Side-chain edits in a nanobody modelled against an RNA polymerase sigma-70 region 4 domain-containing protein

The target is an RNA polymerase sigma-70 region 4 domain-containing protein from Methanobrevibacter sp., possibly represented here by a single domain.

Target sequence: MVSNIVKLAKIALADVDRAKVVALIDCINLTNQEKEIVIKTELEGLRLYDMADNLSLSLDSISHIKQSAMRKIGVYLTQKLQ

Starting nanobody (VHH) binder, numbered sequentially along the chain: QVQLVESGGGVVQPGRSLRLSCAASGSLSSFKIIGWYRQAPGKQRELVASIFVEVGITNYADSVKGRFTISRDNSKNTMYLQMNSLKPEDTAVYYCYASRSILPVLFGDEDYIYWGQGTQVTVSS

This is the structural model for those sequences.
Amino acid sequence: MVSNIVKLAKIALADVDRAKVVALIDCINLTNQEKEIVIKTELEGLRLYDMADNLSLSLDSISHIKQSAMRKIGVYLTQKLQ
Amino acid sequence: QVQLVESGGGVVQPGRSLRLSCAASGSLSSFKIIGWYRQAPGKQRELVASIFVEVGITNYADSVKGRFTISRDNSKNTMYLQMNSLKPEDTAVYYCYASRSILPVLFGDEDYIYWGQGTQVTVSS
């Protein structure tokens, strides 16, 4: 079940202004792997299965890393607007 | 073109309450984020409260948490700011705002944000 904070992150990353989306991602302290997974799956349309294959990681590992990254993005959005 | 019109400001004594309203000419449900800013004389505009519309998450400035409540009534295309336990520090012009995108609000790109004209709130003995 996707949390409301993860849903918020998905909404922000779906913005048509890709320069602002990239700027948002760059403002957040994501690991290189988190950033790659977010960019490839949310901006470039790769599936989690594709990322698991590309990075030689289990699907569960990719899913966990992505959820961690998405939570960080959503939390940042709520904290930055305070 | 969407228009936002604030009402409910005034002069009140400390400890009293006011309710601000913001009527929209279009559907508030079409926006990604709506909320309230305020600006006191000689200070930068600050965010008071917001609603991330699609997910229903609300945010408040630390200075107003527990005292102010943001809400909306979609049937009236109106959002509200209930302001309780008012303090002299709350004196400001209060603006409602709305955007169809979250990121302009985050990065301060005012070209993509609809604003009301503001309503004065003065808390004074």
């Amino acid at each position: 079940m996707v949390s409301n904070i993860v849903k918020l992150a998905k909404i922000a990353l779906a913005d048509v202004d890709r320069a602002k989306v990239v700027a948002l991602i760059d403002c957040i302290n994501l690991t290189n792997q988190e950033k790659e997974i977010v960019i490839k799956t949310e901006l470039e349309g790769l599936r989690l299965y594709d990322m698991a294959d590309n990075l030689s990681l289990s699907l569960d590992s990719i899913s966990h890393i992505k959820q961690s990254a998405m939570r960080k993005i959503g939390v940042y959005l709520t904290q930055k607007l305070q | 073109q969407v228009q936002l019109v604030e009402s409910g400001g005034g002069v009140v004594q400390p400890g009293r309450s006011l309710r601000l309203s913001c009527a929209a000419s279009g559907s508030l449900s079409s926006f990604k984020i709506i909320g309230w800013y305020r600006q006191a004389p000689g200070k930068q505009r600050e965010l008071v409260a917001s609603i991330f519309v699609e997910v229903g998450i609300t945010n408040y400035a630390d200075s107003v948490k527990g005292r102010f409540t943001i809400s909306r009534d979609n049937s009236k295309n109106t959002m509200y700011l209930q302001m309780n336990s008012l303090k002299p520090e709350d004196t400001a012009v209060y603006y409602c705002y709305a955007s169809r995108s979250i990121l302009p609000v985050l990065f301060g790109d005012e070209d993509y944000i609809y604003w009301g004209q503001g309503t004065q709130v003065t808390v004074s003995s």

All structures described here, and all gains, losses and neutral effects, are computational estimates rather than measurements.

The first variant carries p.Glu110Pro in the binder's CDR3, where the glutamate has no stable contact with the target. When this edit is applied, binding is predicted to remain much as it was. Proline makes no stable contact either, which probably explains why losing a charge and restricting the backbone matter so little. The starting design remains the parent sequence, the best design so far and the basis for the next edit.

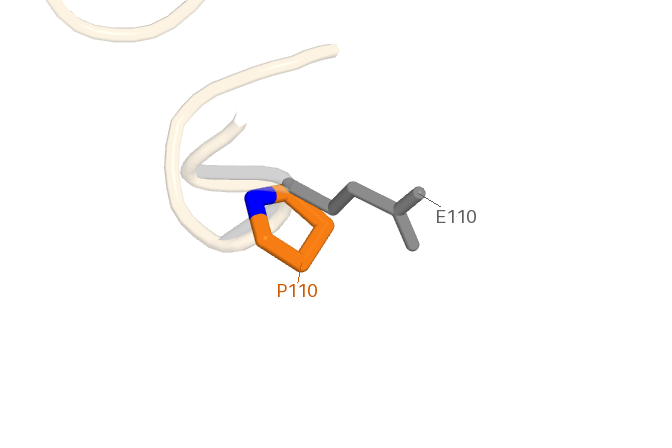
The p.Glu110Pro site, with no target residue near enough to draw; in close-ups, the old side chain is gray, the new one orange and target residues blue. These views use one predicted model apiece and draw its polar contacts as dashes; only those that persist from model to model count as bonds in the text.

The edit p.Phe107Leu replaces a CDR3 ring that rests against the target's helical residues Lys20, Ala23 and Leu24. For this variant, the predicted affinity declines sharply. Leu107 finds no lasting contact, and the interface rearranges: binder Asn59 loses its hydrogen bond to the backbone of target Thr78, while binder Ile33 and Leu103 meet target Leu81 and Ala12, respectively. Leucine, though hydrophobic, seems unable to replace the broad face of the ring. Phenylalanine stays.

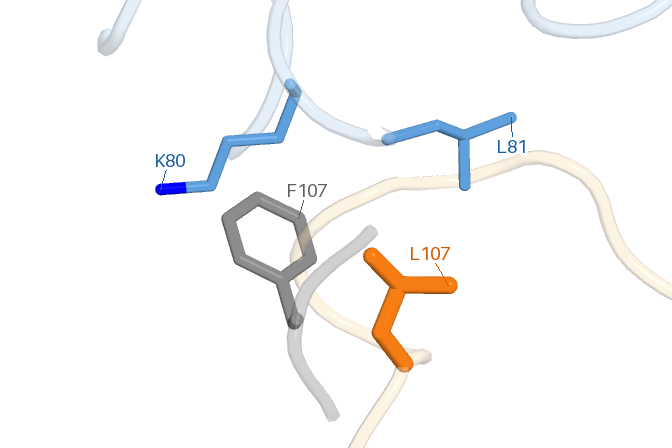
The p.Phe107Leu edit, with the old binder superimposed on the new pose and target Lys80 and Leu81 drawn.

At the same position, p.Phe107Trp sets a larger ring in place of the one touching target Lys20, Ala23 and Leu24. Against the target, this variant is predicted to perform worse than the parent sequence. Trp107 keeps Ala23 and Leu24 but gives up Lys20, and the hydrogen bond from binder Asn59 disappears again. The site appears to select for shape as well as aromatic character, and the edit is dropped.

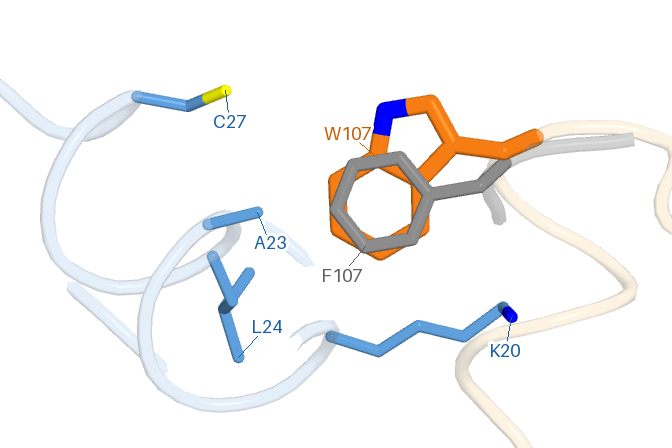
The p.Phe107Trp edit beside target Lys20, Ala23, Leu24 and Cys27.

In CDR1, p.Lys32Trp replaces a lysine that lies against target Ile11. The computed effect on binding is strongly unfavorable. Trp32 still touches Ile11, but the binder loses the Asn59 hydrogen bond and the contacts of Leu47 with target Leu81 and Asp109 with target Lys20. New contacts from binder Ile33 to Leu81 and Ile57 to target Leu8 do not compensate. Such scattered changes suggest that the rigid, bulky ring displaces the binder where a flexible lysine fits. Lysine is retained.

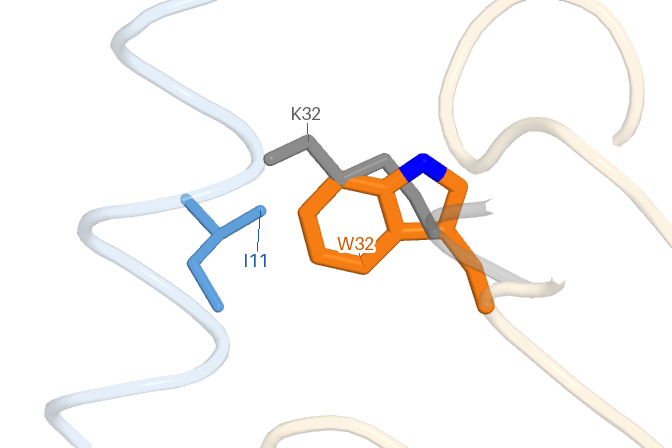
The p.Lys32Trp edit beside target Ile11.

The CDR2 edit p.Ile57Leu moves the branch point of a side chain that meets target Asn4 and Ile5. Following this edit, the modelled complex shows essentially unchanged binding. Leucine reaches the same residues, so this part of the target helix seems to accept either isomer. The parent sequence keeps isoleucine.

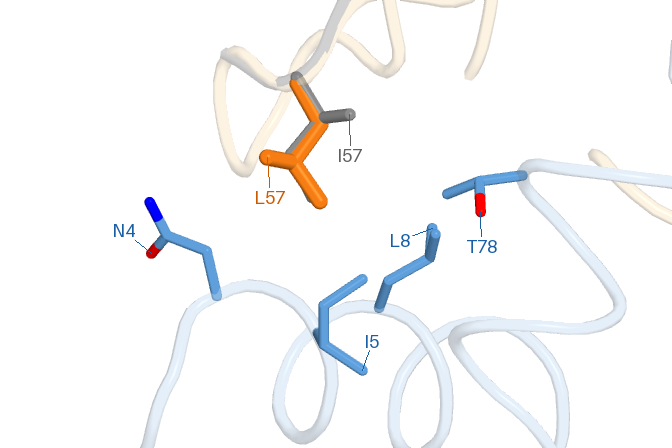
The p.Ile57Leu edit near target Asn4, Ile5, Leu8 and Thr78.

The edit p.Asp109Ser removes a CDR3 carboxylate that lies against target Lys20 and forms a salt bridge with it. With serine in place, binding is expected to weaken. Ser109 only grazes Lys20, and binder Lys32 and Phe52 lose target Ile11 and Thr78, respectively. Binder Asn59 gains target Leu81, and binder Ile102 gains target Ala12 and a backbone hydrogen bond to Asp15, yet these appear insufficient to offset the lost charge pair. Aspartate stays.

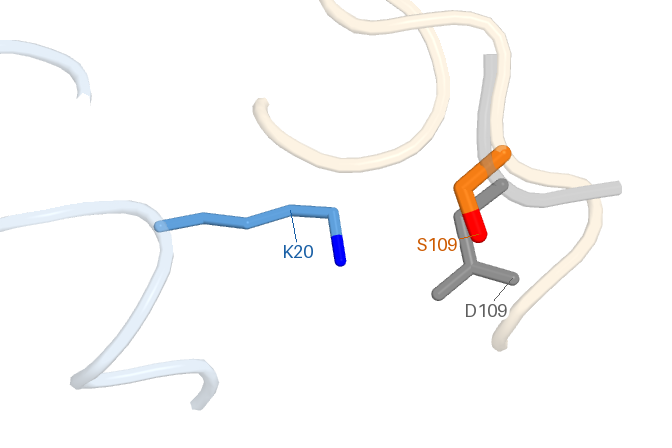
The p.Asp109Ser edit beside target Lys20.

Also in CDR3, p.Ser101Arg replaces a serine that hydrogen-bonds to Asp15 in a target loop. For this variant, the predicted affinity improves. Arg101 forms a salt bridge with Asp15, and this pairing of opposite charges probably outweighs any repulsion from target Lys20 nearby. The variant becomes the parent sequence.

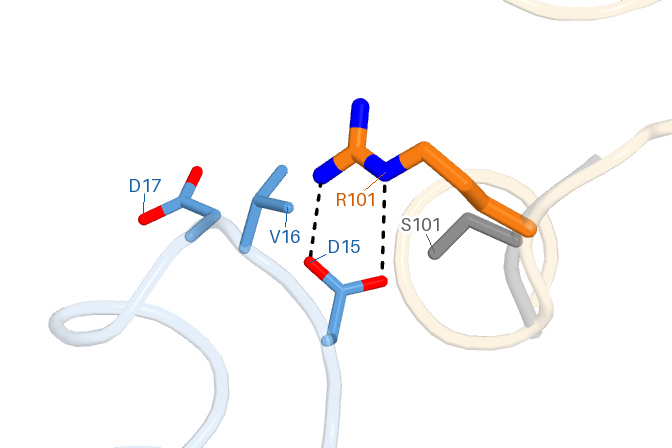
The p.Ser101Arg edit near target Asp15, Val16 and Asp17.

The edit p.Pro104Ile concerns a CDR3 proline that only brushes target Asp15 and Lys20. The variant is predicted to perform worse against the target than the parent sequence. Ile104 has just a glancing contact with Lys20, and so small a change hardly explains the result. Proline may help hold the loop in shape for its neighbors, and it is kept.

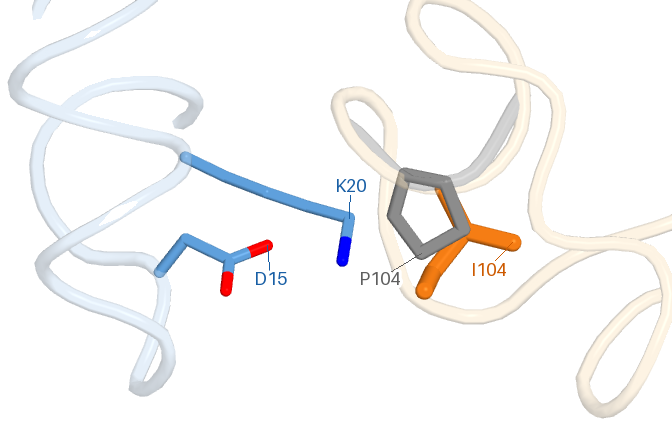
The p.Pro104Ile edit near target Asp15 and Lys20.

In CDR2, p.Val55Phe enlarges a residue that sits against target Asn4, Lys7 and Leu8 and hydrogen-bonds to Asn4 through its backbone. The edit has no appreciable effect on computed binding. Phe55 keeps the packing and extends it to target Ile11, which binder Ile102 also reaches, but the hydrogen bond is lost, as is the contact between binder Glu54 and Ile11. Gains and losses plausibly cancel, and valine remains.

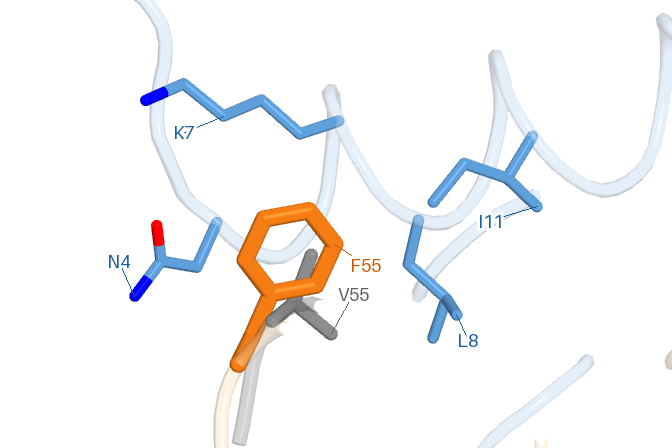
The p.Val55Phe edit beside target Asn4, Lys7, Leu8 and Ile11.

The edit p.Arg101Tyr substitutes a neutral ring for the arginine that pairs with target Asp15 and lies near Lys20. Following this edit, the modelled complex shows impaired binding. Tyr101 rests on target Asp15 and Val16 but cannot form a salt bridge. Elsewhere, binder Ile102 gains target Ile11, while binder Val55 loses its hydrogen bond to target Asn4. Charge seems more useful than added packing at this acidic loop, and arginine stays.

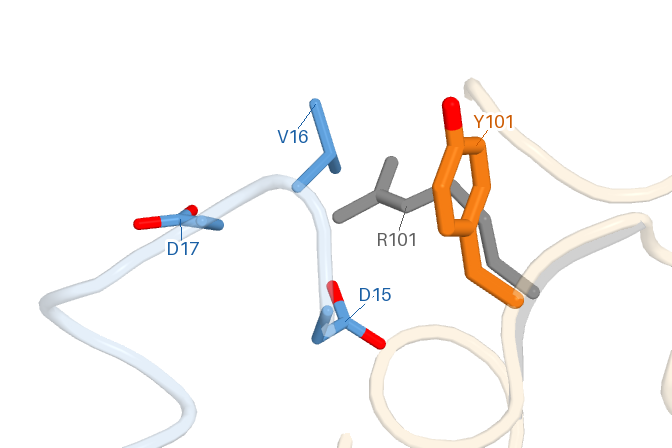
The p.Arg101Tyr edit near target Asp15, Val16 and Asp17.

The CDR3 edit p.Leu106Ile alters a side chain that, in the current parent sequence, contacts the target's helical residues Leu77, Lys80 and Leu81. When it is applied, binding should strengthen, according to the prediction. Ile106 has the same partners, and binder Ile102 gains target Ile11. That contact also arises in variants that bring no benefit, so the contacts leave the gain unexplained. Branching closer to the backbone may improve the fit or steady the loop. This variant, now carrying Arg101 and Ile106, becomes the parent sequence.

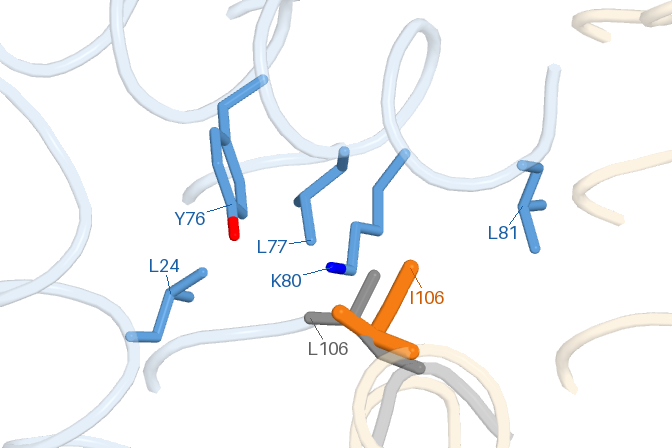
The p.Leu106Ile edit among target Leu24, Tyr76, Leu77, Lys80 and Leu81.

On this new background, p.Arg101Tyr again replaces the arginine that forms a salt bridge with target Asp15. The predicted affinity of the variant declines. Tyrosine once more lies against target Asp15 and Val16, while binder Ile102 and Leu103 pick up target Ala12 and Leu24, respectively. The Val55 hydrogen bond is not lost this time, which points to the missing salt bridge as the likely common cause. The edit is not carried forward.

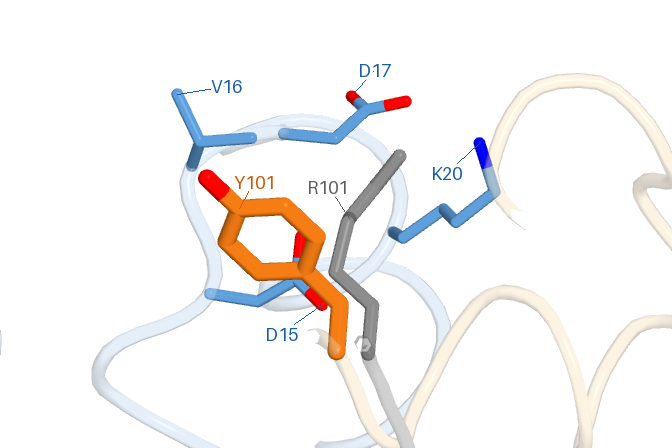
The p.Arg101Tyr edit on the Ile106 background, near target Asp15, Val16, Asp17 and Lys20.

The edit p.Phe52Gln places a polar amide in CDR2, where the ring spans target Leu8, Leu77, Thr78 and Leu81. Against the target, this variant is expected to fare worse than the parent sequence. Gln52 retains only Leu8; binder Val55 loses that same residue, although binder Val105 gains Leu81. Glutamine is probably too narrow and polar to cover this largely hydrophobic helical surface. Phenylalanine is retained.

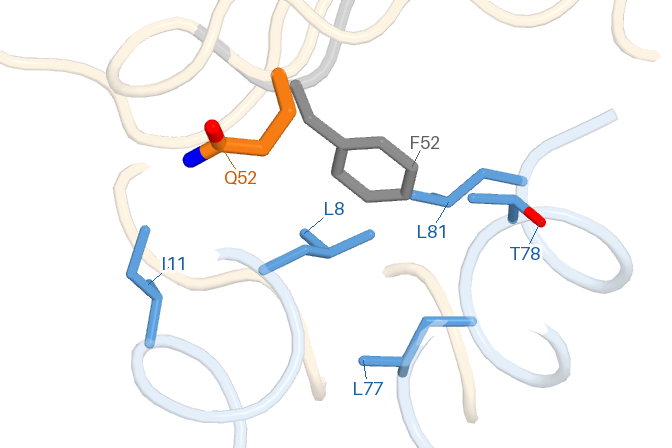
The p.Phe52Gln edit among target Leu8, Ile11, Leu77, Thr78 and Leu81.

The edit p.Phe107Leu is now made alongside Arg101 and Ile106, with the original ring still contacting target Lys20, Ala23 and Leu24. Its computed effect is unfavorable. Leu107 holds Lys20 alone, and a new contact between binder Leu103 and Leu24 does not make up the difference. Taken with the earlier leucine and tryptophan variants, this suggests that phenylalanine best matches the patch, and it stays.

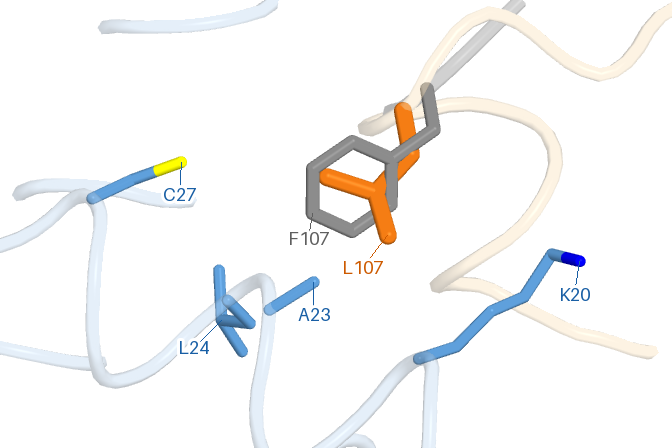
The p.Phe107Leu edit near target Lys20, Ala23, Leu24 and Cys27.

In CDR2, p.Asn59Leu replaces an asparagine that hydrogen-bonds to target Thr78 in the starting design but now only skims Thr78, Leu81 and Gln82. Following this edit, the modelled complex shows about the same binding. Leu59 settles more closely against all of these residues, so additional hydrophobic contact alone appears to offer little here. The parent sequence is unchanged.

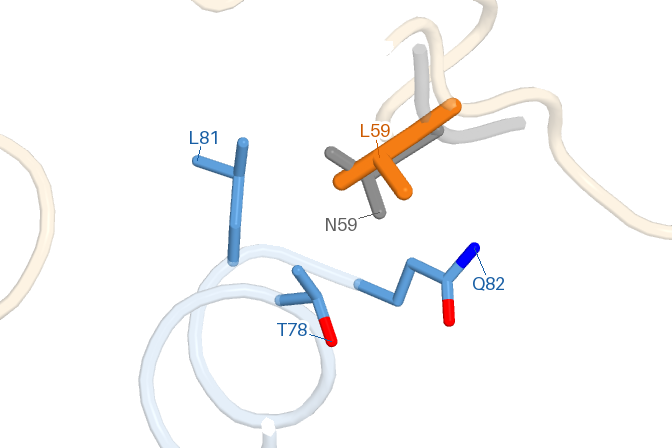
The p.Asn59Leu edit beside target Thr78, Leu81 and Gln82.

The edit p.Asn59Pro replaces the same asparagine, with its faint contacts to target Thr78, Leu81 and Gln82. When proline is introduced, binding is predicted to strengthen. Pro59 lies against Thr78 and Leu81. Because leucine reaches these too without benefit, the advantage may come from proline's compact shape or its restraint of the backbone. The variant becomes the parent sequence.

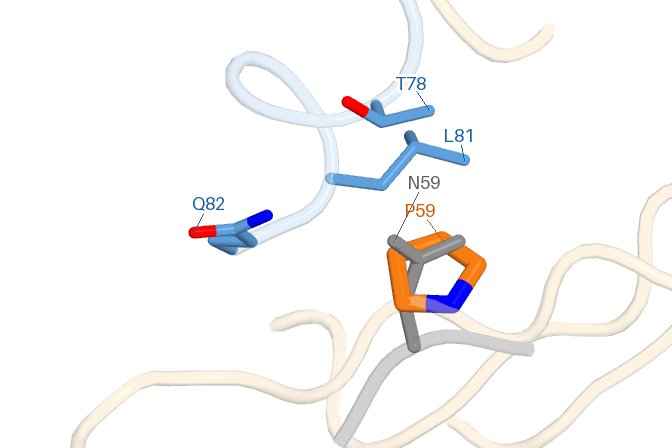
The p.Asn59Pro edit beside target Thr78, Leu81 and Gln82.

The CDR2 edit p.Glu54Trp replaces a glutamate that touches target Ile11. For this variant, the predicted affinity holds steady. Trp54 touches Ile11 and gains no further partner, suggesting that the position tolerates bulk but has little use for it. Glutamate remains.

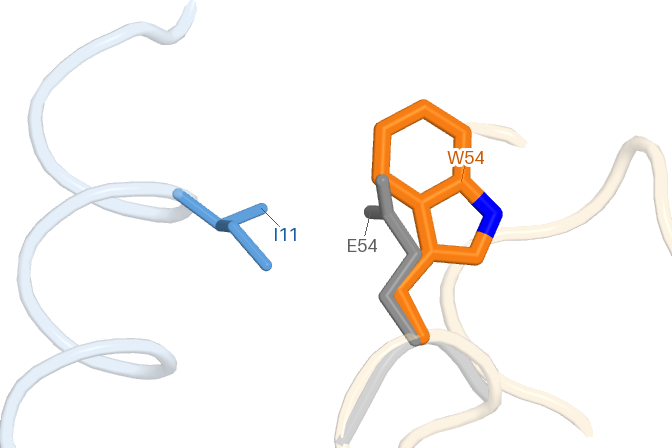
The p.Glu54Trp edit beside target Ile11.

The best design overall combines p.Ser101Arg, p.Leu106Ile and p.Asn59Pro. It is predicted to bind far better than the starting design, and its interface is modelled with confidence.

Final binder sequence: QVQLVESGGGVVQPGRSLRLSCAASGSLSSFKIIGWYRQAPGKQRELVASIFVEVGITPYADSVKGRFTISRDNSKNTMYLQMNSLKPEDTAVYYCYASRRILPVIFGDEDYIYWGQGTQVTVSS

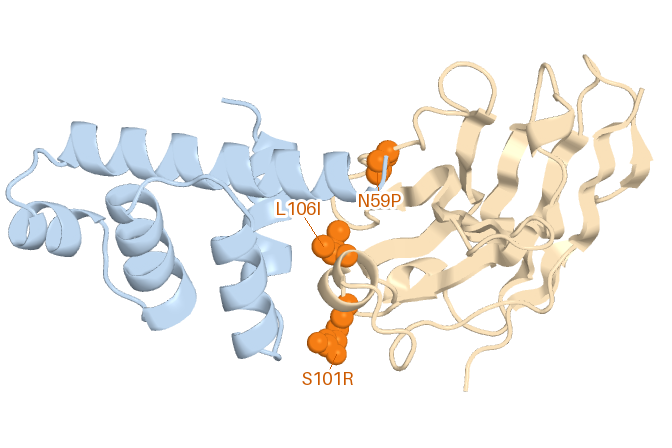
The whole final complex, with the target in pale blue, the binder in pale orange and side chains that differ from the start as orange spheres.

Against this target, the predictions favor well-fitted hydrophobic side chains on the helices, supported by complementary charges. Binder Phe52 covers target Leu8, Leu77, Thr78 and Leu81, with Ile106 and Pro59 preferred on the adjoining surface around Leu81. Binder Phe107 covers target Lys20, Ala23 and Leu24, next to binder Leu103, which is not varied. A positive arginine at binder position 101 suits target Asp15, and a negative aspartate at position 109 suits target Lys20. Binder positions 54, 55, 57 and 110 accept the substitutions tried without predicted gain.

The predictions argue against exchanging either charged partner for the neutral residues tried, placing polar glutamine at binder position 52, making the side chain at 107 smaller or larger, or replacing Pro104 with isoleucine. They also disfavor tryptophan at binder position 32, where lysine is preferred beside target Ile11. Throughout, they favor matching shape and charge over simply adding bulk.